# Design review: a nanobody against a phage tail assembly protein

The target was a phage tail assembly protein from Pseudomonadota, possibly a single domain of it.

Target sequence: MGSSVHPLVKAIKAHGEEVNEVTLRRPTPKEVKQIGRMPYLLDDDNKPTPNMGVISDYLVLCLGIPESSVDQLELLDLNKLTWAVIGFFLNAESTASTS

Starting nanobody (VHH), numbered sequentially rather than by an antibody scheme: QVQLQESGGGLVQAGGSLRLSCAASGTTDSILAMGWYRQAPGKEREFVATIYSTGITYYADSVKGRFTISRDNAKNTVYLQMNSLKPEDTAVYYCAVSILGKHITEYWGQGTQVTVSS

In silico complex, binder last:
């Protein structure tokens, strides 16, 4: 409910080891407040787009891996994880039992 | 300005122990992770150990079972207890901390020398 396992298309090095999956947790409201910006912006058609200025910060926080490990993600994994993070804010199903 | 102060390095005989400390000051922001890296002469810097604010720890395979990382959140200080030291542990040890703020920013200490004689 608070976290999910994401298999990677290509292994990354984190904390001195190769890993083939990452665990994505929800940020707390306090952590979001400390970052001070949402992981998405709205485009001219009022559709959410990734806020690329902060996505790496959210991934470091939510995956519990260093930025150098986030930089190793294949683009497919980066995109899937980016939208999973945004989904914590926009998808009712991501809010677990309180929906 | 965030400042990191490492201490506890020195010269020790093989089989001995040392305890490294690193205190972070100059911030009231949450410290997400604190850890240690090391660099021997002529080698690339390598990961040693990290401890997250959640209490989760990671160790390089080369130090598992010999080194123990811990942190004191009240003092913003990380410790590395190094037991059963070997000559290959000789390196400059760098403290690294990740601070949760507007961006997650990583800060590095100046390093402390550990020398293990045979």
């Amino acid at each position: 409910m608070g976290s999910s396992v994401h298999p990677l298309v290509k292994a990354i090095k984190a904390h001195g080891e190769e890993v083939n999956e990452v665990t994505l947790r929800r940020p707390t409201p306090k952590e979001v407040k400390q970052i001070g910006r949402m992981p998405y912006l709205l485009d001219d058609d009022n559709k959410p787009t990734p806020n690329m200025g902060v996505i790496s910060d959210y991934l470091v926080l939510c995956l519990g891996i260093p930025e150098s490990s986030v930089d190793q993600l294949e683009l497919l994994d980066l995109n899937k994880l980016t939208w999973a993070v945004i989904g914590f804010f926009l998808n009712a199903e991501s809010t677990a039992s309180t929906s | 300005q965030v400042q990191l102060q490492e201490s506890g390095g020195g010269l020790v005989q093989a089989g001995g122990s040392l305890r490294l400390s690193c205190a972070a000051s100059g911030t009231t922001d949450s410290i997400l992770a604190m850890g240690w890296y090391r660099q021997a002469p002529g080698k690339e810097r390598e990961f040693v150990a990290t401890i997250y604010s959640t209490g989760i720890t990671y160790y390089a395979d080369s130090v598992k079972g010999r080194f123990t990382i811990s942190r004191d959140n009240a003092k913003n200080t990380v410790y590395l207890q190094m037991n059963s030291l070997k000559p290959e542990d000789t390196a400059v040890y760098y403290c690294a901390v990740s601070i949760l703020g507007k961006h997650i920013t990583e800060y590095w200490g100046q390093g402390t020398q550990v020398t293990v004689s045979s």

The site on the target included a helical surface where hydrophobic Ile35, Val60 and Leu61 lay among Glu31, Gln34 and Asp57. Loops supplied His15, Gly16, Arg37 and Gly64, and strands added Glu17 and Arg25. The binder's CDR3 met the helices and Arg37, its CDR1 reached Gln34, and its CDR2 and nearby framework gathered around His15.

All structures and binding effects here were predicted from modelled interfaces, not measured. Each mutant carried one swap in the binder and was compared with the current lead, the best design up to that point.

## 1. Lys102Arg

Lys102, in the binder's CDR3, only brushed the target's Gln34, Ile35, Arg37 and Asp57. With arginine there, predicted affinity increased, and the mutant became the current lead.

Arg102 lay against the target's Arg37 and hydrogen-bonded through its backbone to that residue and to the backbone of Gln34. Flat guanidinium groups can stack despite their like charges, which may explain why the closer fit outweighed the repulsion.

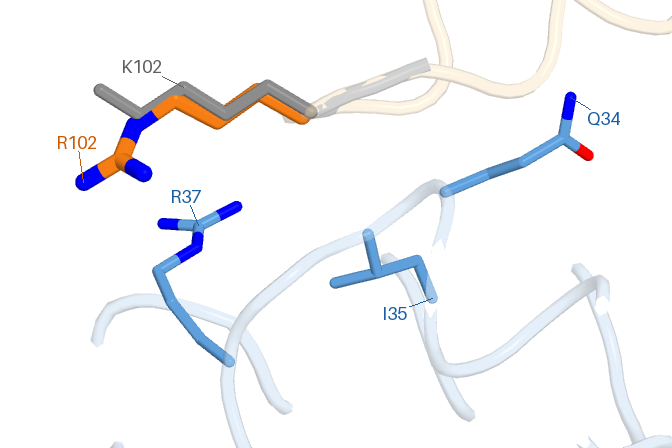
Lys102Arg near the target's Gln34, Ile35 and Arg37, with the old side chain gray, the new one orange and target residues blue. Each close-up shows one of several predicted models, with close polar atoms joined by dashes; only those that persist from model to model count as bonds in the text.

## 2. Tyr52Pro

The binder's Tyr52, in CDR2, rested against the target's His15 and Gly64, hydrogen-bonding to the histidine and to the glycine's backbone. Proline in its place ranked far lower.

The mutant could not be placed reliably on the target. Proline has neither an aromatic ring nor a hydroxyl, so it probably forfeited both the packing and the bonds.

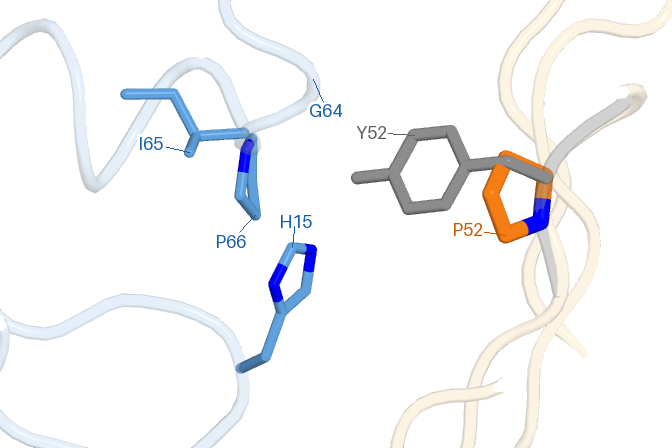
Tyr52Pro laid onto the earlier design's pose, with the target's His15, Gly64, Ile65 and Pro66.

## 3. Tyr58Leu

Tyr58, also in the binder's CDR2, leaned on the target's His15. Swapping it for leucine lowered predicted affinity sharply.

No trustworthy binding mode emerged. Leucine is hydrophobic but lacks a flat face to set against the histidine ring, a likely reason for the loss.

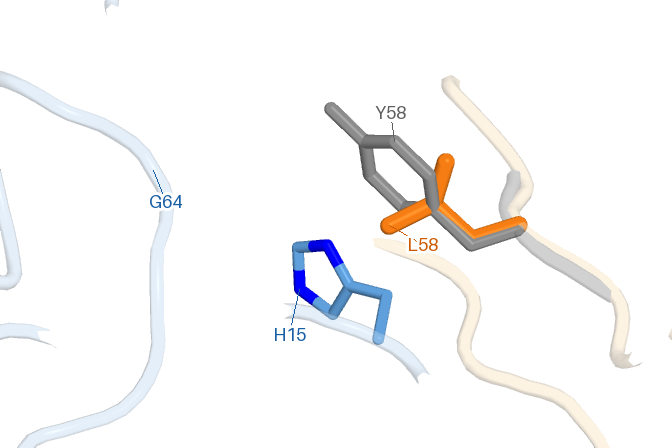
Tyr58Leu overlaid on the earlier design's pose, beside the target's His15 and Gly64.

## 4. Ser98Ala

Ser98, near the start of the binder's CDR3, had no stable contact with the target. The swap to alanine was computed to be favorable, and this mutant took over as the current lead, keeping Arg102.

Ala98 made no lasting contact either, so the interface did not explain the gain. An effect on the loop's shape was one possibility.

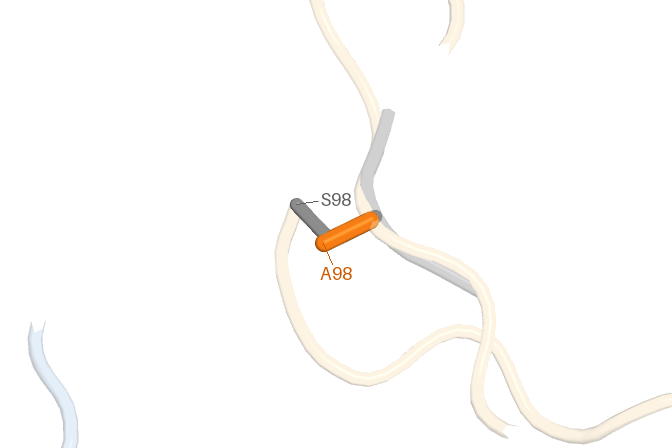
Ser98Ala, with no target residue close enough to be drawn.

## 5. Tyr58Asn

Asparagine replaced the binder's Tyr58, the ring lying against the target's His15. Predicted affinity was much lower.

The complex had no dependable pose. A short amide can form hydrogen bonds, but it presumably covered too little of the histidine to stand in for a ring.

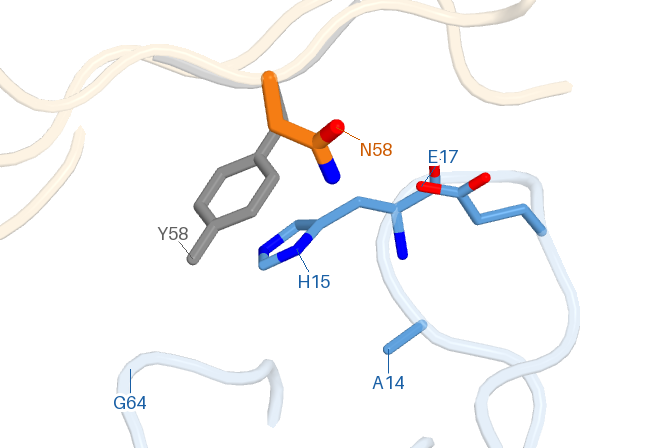
Tyr58Asn laid onto the earlier design's pose, with the target's Ala14, His15, Glu17 and Gly64.

## 6. Ile104Tyr

The binder's Ile104, in CDR3, nestled against the target's Asp57, Val60 and Leu61, and its backbone hydrogen-bonded to Asp57. The tyrosine mutant ranked far lower.

Tyr104 touched the target's Val60 and Glu67, and the bond to Asp57 was gone. The binder's Leu100 left the target's Glu31, gaining contact with Asp57 and a backbone hydrogen bond to Gln34. The binder's Ser30 and Leu32 lost their holds on the target's Gln34 and Leu61, respectively. The ring was probably too bulky and displaced the loops.

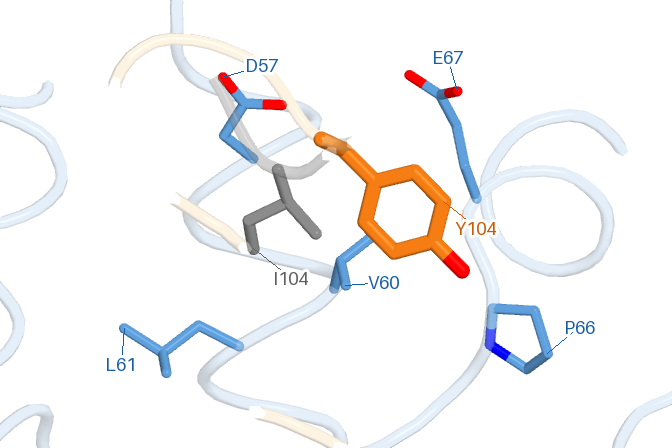
Ile104Tyr among the target's Asp57, Val60, Leu61, Pro66 and Glu67.

## 7. Tyr58Val

The binder's Tyr58, a partner of the target's His15, was swapped for valine. Predicted affinity decreased steeply.

The mutant's placement was uncertain. Together with leucine and asparagine, this suggested that the position needed tyrosine's broad ring, although no other aromatic residue had been tried.

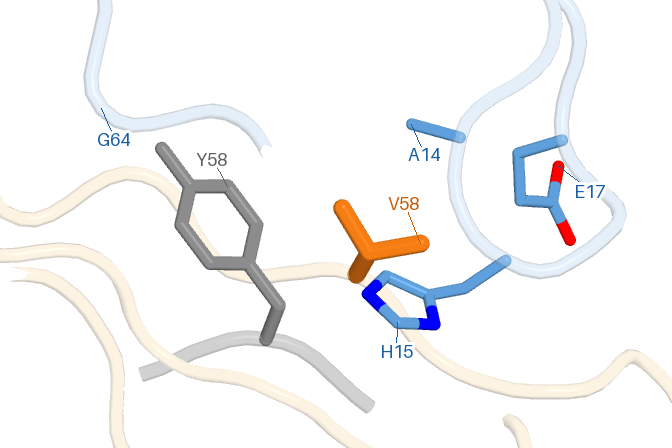
Tyr58Val with the target's Ala14, His15, Glu17 and Gly64.

## 8. Leu100Asn

Leu100, in the binder's CDR3, sat against the target's Glu31, Gln34, Ile35 and Leu61. Asparagine there was computed to be strongly unfavorable.

Asn100 merely grazed the same residues, and a salt bridge between the binder's Lys64 and the target's Glu17 did not compensate. A polar amide likely suited this partly hydrophobic patch poorly.

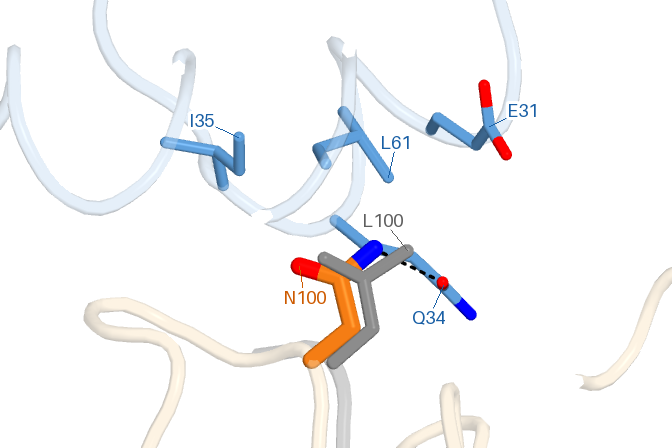
Leu100Asn facing the target's Glu31, Gln34, Ile35 and Leu61.

## 9. Arg102Glu

The binder's Arg102 lay along the target's Arg37 and hydrogen-bonded to it through its own backbone. Reversing the charge with glutamate lowered predicted affinity.

Glu102 made a hydrogen bond between its backbone and that of the target's Gln34, but it lost the Arg37 contacts and formed no salt bridge. Fit against Arg37 seemed to matter more than opposite charge.

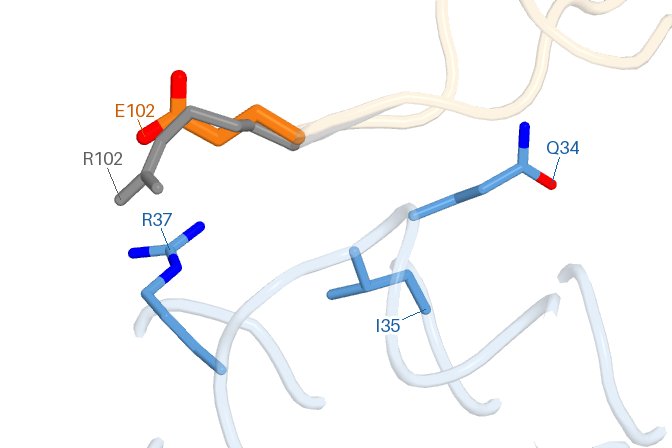
Arg102Glu beside the target's Gln34, Ile35 and Arg37.

## 10. Ser30Gly

Ser30, in the binder's CDR1, hydrogen-bonded to the target's Gln34. The glycine mutant ranked lower.

Gly30 only skimmed Gln34. The binder's His103 and Ile104 also lost packing with the target's Asp57 and Leu61, respectively, while the binder's Lys64 gained a salt bridge to the target's Glu17. The missing hydroxyl, perhaps with added loop flexibility, was the likely cost.

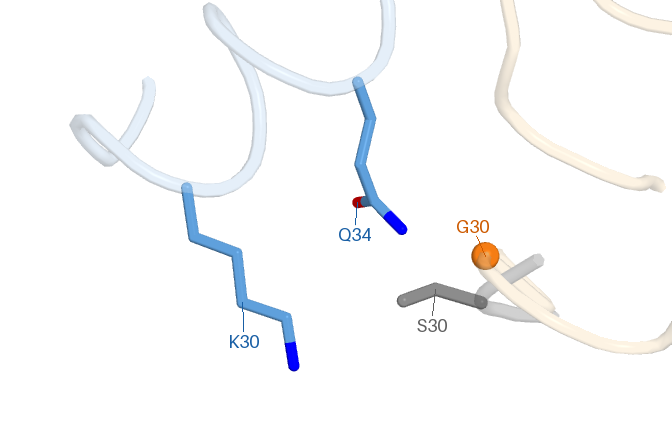
Ser30Gly near the target's Lys30 and Gln34.

## 11. Ile104Val

Valine replaced the binder's Ile104, which touched the target's Asp57, Val60 and Leu61 and bonded to Asp57 through its backbone. Predicted affinity was essentially unchanged, and the current lead stayed.

Val104 kept the hydrogen bond and the packing with Asp57 and Val60, giving up Leu61. A slightly smaller branched hydrophobe was apparently enough.

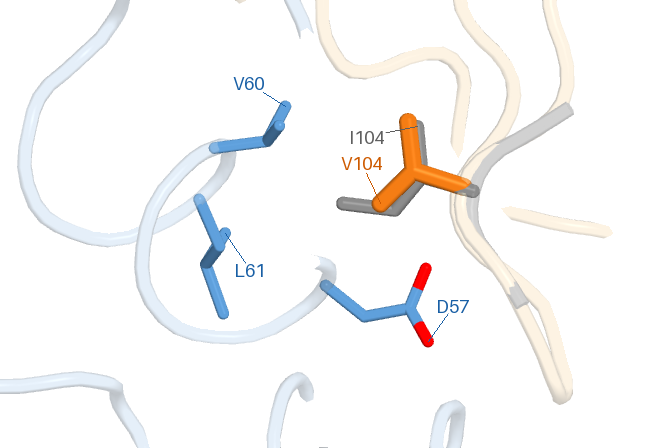
Ile104Val against the target's Asp57, Val60 and Leu61.

## 12. Leu100Ile

The binder's Leu100, in contact with the target's Glu31, Gln34, Ile35 and Leu61, was swapped for isoleucine. Predicted affinity was higher, and the mutant became the current lead, carrying Ala98 and Arg102 forward.

Ile100 held all those partners except Ile35. Elsewhere, the binder's Leu32 gained contact with the target's Val60, and the binder's Thr54 with the target's Arg25. Moving the branch point preserved hydrophobic character and may have let the neighboring loops settle closer.

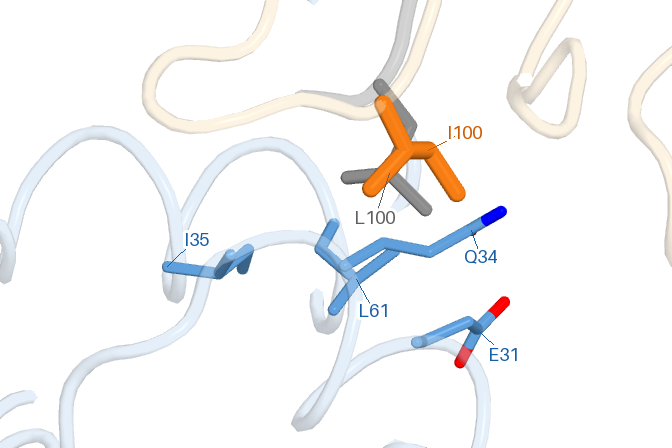
Leu100Ile with the target's Glu31, Gln34, Ile35 and Leu61.

## 13. Tyr52Arg

Arginine replaced the binder's Tyr52, which both packed and hydrogen-bonded with the target's His15 and Gly64. The mutant ranked far below the current lead.

No convincing complex was predicted. Arginine can donate hydrogen bonds, but its flexible, charged side chain probably could not reproduce the geometry of a hydroxyl held on a rigid ring.

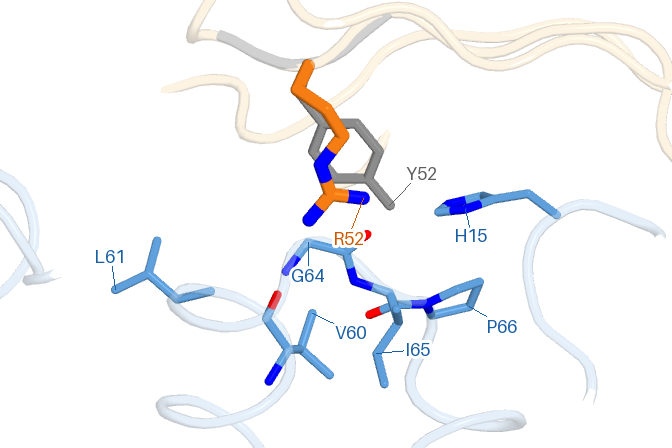
Tyr52Arg overlaid on the earlier design's pose, with the target's His15, Val60, Leu61, Gly64, Ile65 and Pro66.

## 14. Glu106Gln

Glu106, late in the binder's CDR3, had no persistent target contact. The glutamine mutant ranked about level with the current lead and was not adopted.

Gln106 likewise stayed clear of the target, though the binder's Thr50 lost contact with the target's His15. Charge at this position appeared to matter little.

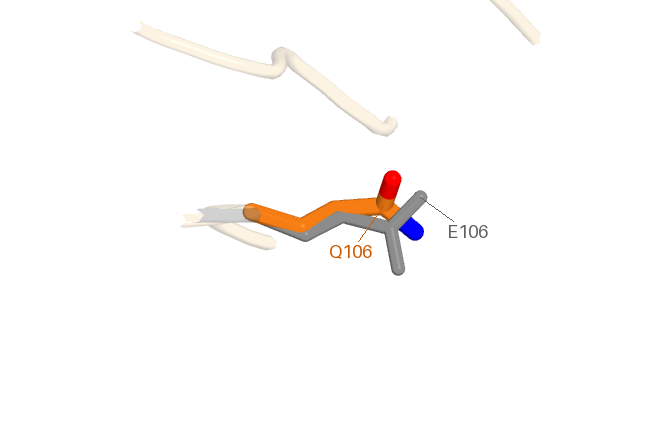
Glu106Gln, with no target residue near enough to be shown.

## 15. Tyr52Phe

Phenylalanine removed only the hydroxyl from the binder's Tyr52, the residue bonded to the target's His15 and Gly64 backbone. Predicted affinity decreased greatly.

Phe52 still lay against both residues but made neither hydrogen bond, and the binder's Leu32 slipped off the target's Val60. With the ring's packing retained, this was the clearest evidence that the hydroxyl itself mattered.

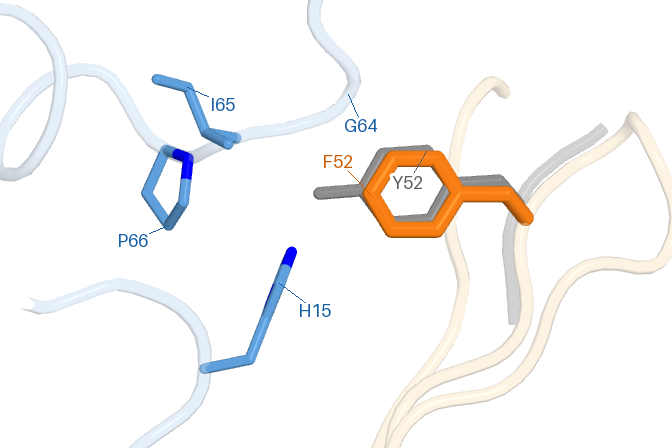
Tyr52Phe beside the target's His15, Gly64, Ile65 and Pro66.

## 16. Arg102Ile

The binder's Arg102, with its packing and backbone bond to the target's Arg37, was swapped for isoleucine. The change was computed to be unfavorable.

Ile102 made only glancing contact with the target's Gln34, Ile35, Arg37, Val54 and Asp57. Removing the like charge did not pay. As with lysine and glutamate, the side chain apparently could not match arginine's fit against Arg37.

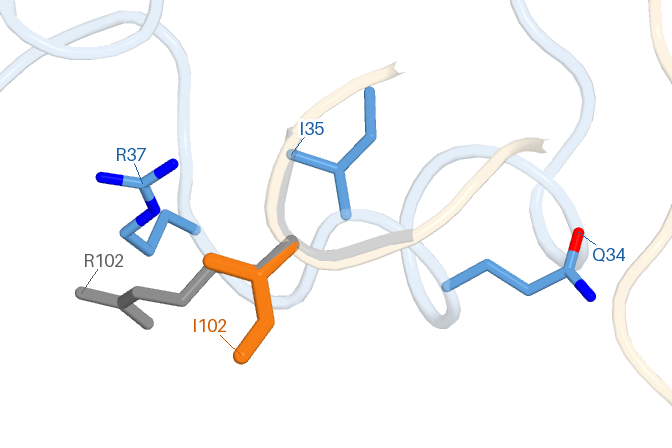
Arg102Ile near the target's Gln34, Ile35 and Arg37.

## 17. Ser53Lys

Ser53, in the binder's CDR2, lightly touched the target's Glu31. With lysine, predicted affinity stayed about the same, so the current lead was kept.

Lys53 formed a salt bridge with Glu31 but also approached the target's positive Arg25. Attraction and repulsion may have cancelled.

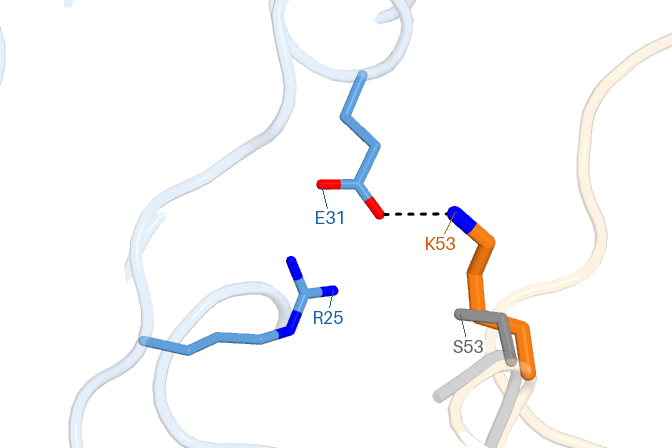
Ser53Lys with the target's Arg25 and Glu31.

## 18. Ile104Ala

The binder's Ile104, seated against the target's Asp57, Val60 and Leu61, was swapped for alanine. Predicted affinity was far lower.

The mutant found no reliable pose. A lone methyl group probably left the hydrophobic surface uncovered and gave the backbone bond to Asp57 too little support.

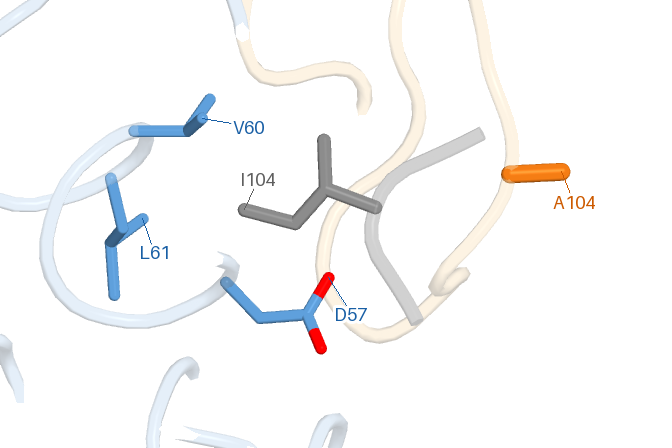
Ile104Ala laid onto the earlier design's pose, with the target's Asp57, Val60 and Leu61.

## 19. Ile104Thr

Threonine replaced the binder's Ile104 where it met the target's Asp57, Val60 and Leu61. This mutant ranked much lower.

Its position on the target could not be modelled with confidence. Threonine is nearly the shape of the tolerated valine, with a hydroxyl in place of a methyl, so polarity was the likely problem.

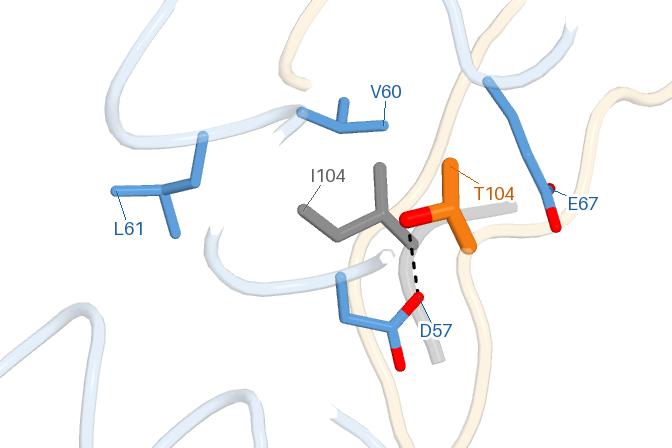
Ile104Thr among the target's Asp57, Val60, Leu61 and Glu67.

## The final design and the target's preferences

The best design was the Leu100Ile mutant, which also carried Lys102Arg and Ser98Ala. It ranked far higher than the starting nanobody, and its interface was predicted with confidence.

Final sequence: QVQLQESGGGLVQAGGSLRLSCAASGTTDSILAMGWYRQAPGKEREFVATIYSTGITYYADSVKGRFTISRDNAKNTVYLQMNSLKPEDTAVYYCAVAIIGRHITEYWGQGTQVTVSS

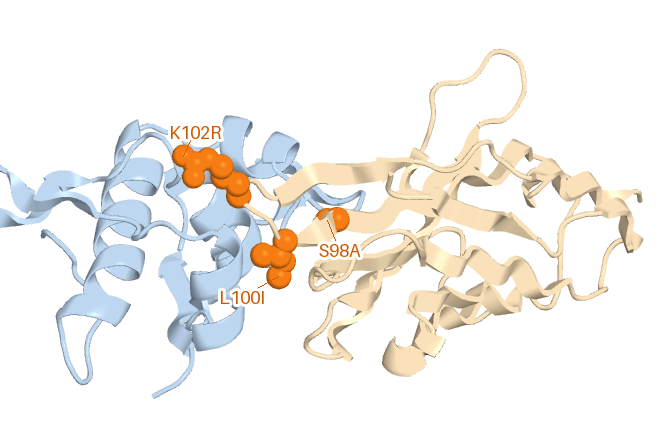
The whole final complex, with the target pale blue, the binder pale orange and the side chains that differ from the start as orange spheres.

Around the target's His15 and Gly64, the predictions favored tyrosines at binder positions 52 and 58. Position 52 appeared to need its hydroxyl for hydrogen bonding, and position 58 a broad ring against the histidine.

On the target's helices, they favored branched hydrophobic side chains. Isoleucine was best at binder position 100, against Glu31, Gln34 and Leu61. Isoleucine or valine suited binder position 104, covering Val60 with a backbone bond to Asp57. The binder's Leu32 and His103 also contacted this surface but were never varied.

The predictions further favored arginine at binder position 102 against the target's Arg37, serine at 30 for its bond to the target's Gln34, and alanine over serine at 98, for reasons the contacts did not reveal. The swaps at binder positions 53 and 106 made little predicted difference.

The modelled results argued against replacing either tyrosine, putting polar residues at 100 or 104, and making 104 much larger or smaller. They also warned against choosing by charge alone: glutamate opposite the target's Arg37 lowered predicted affinity, and a new salt bridge to its Glu31 brought no predicted gain.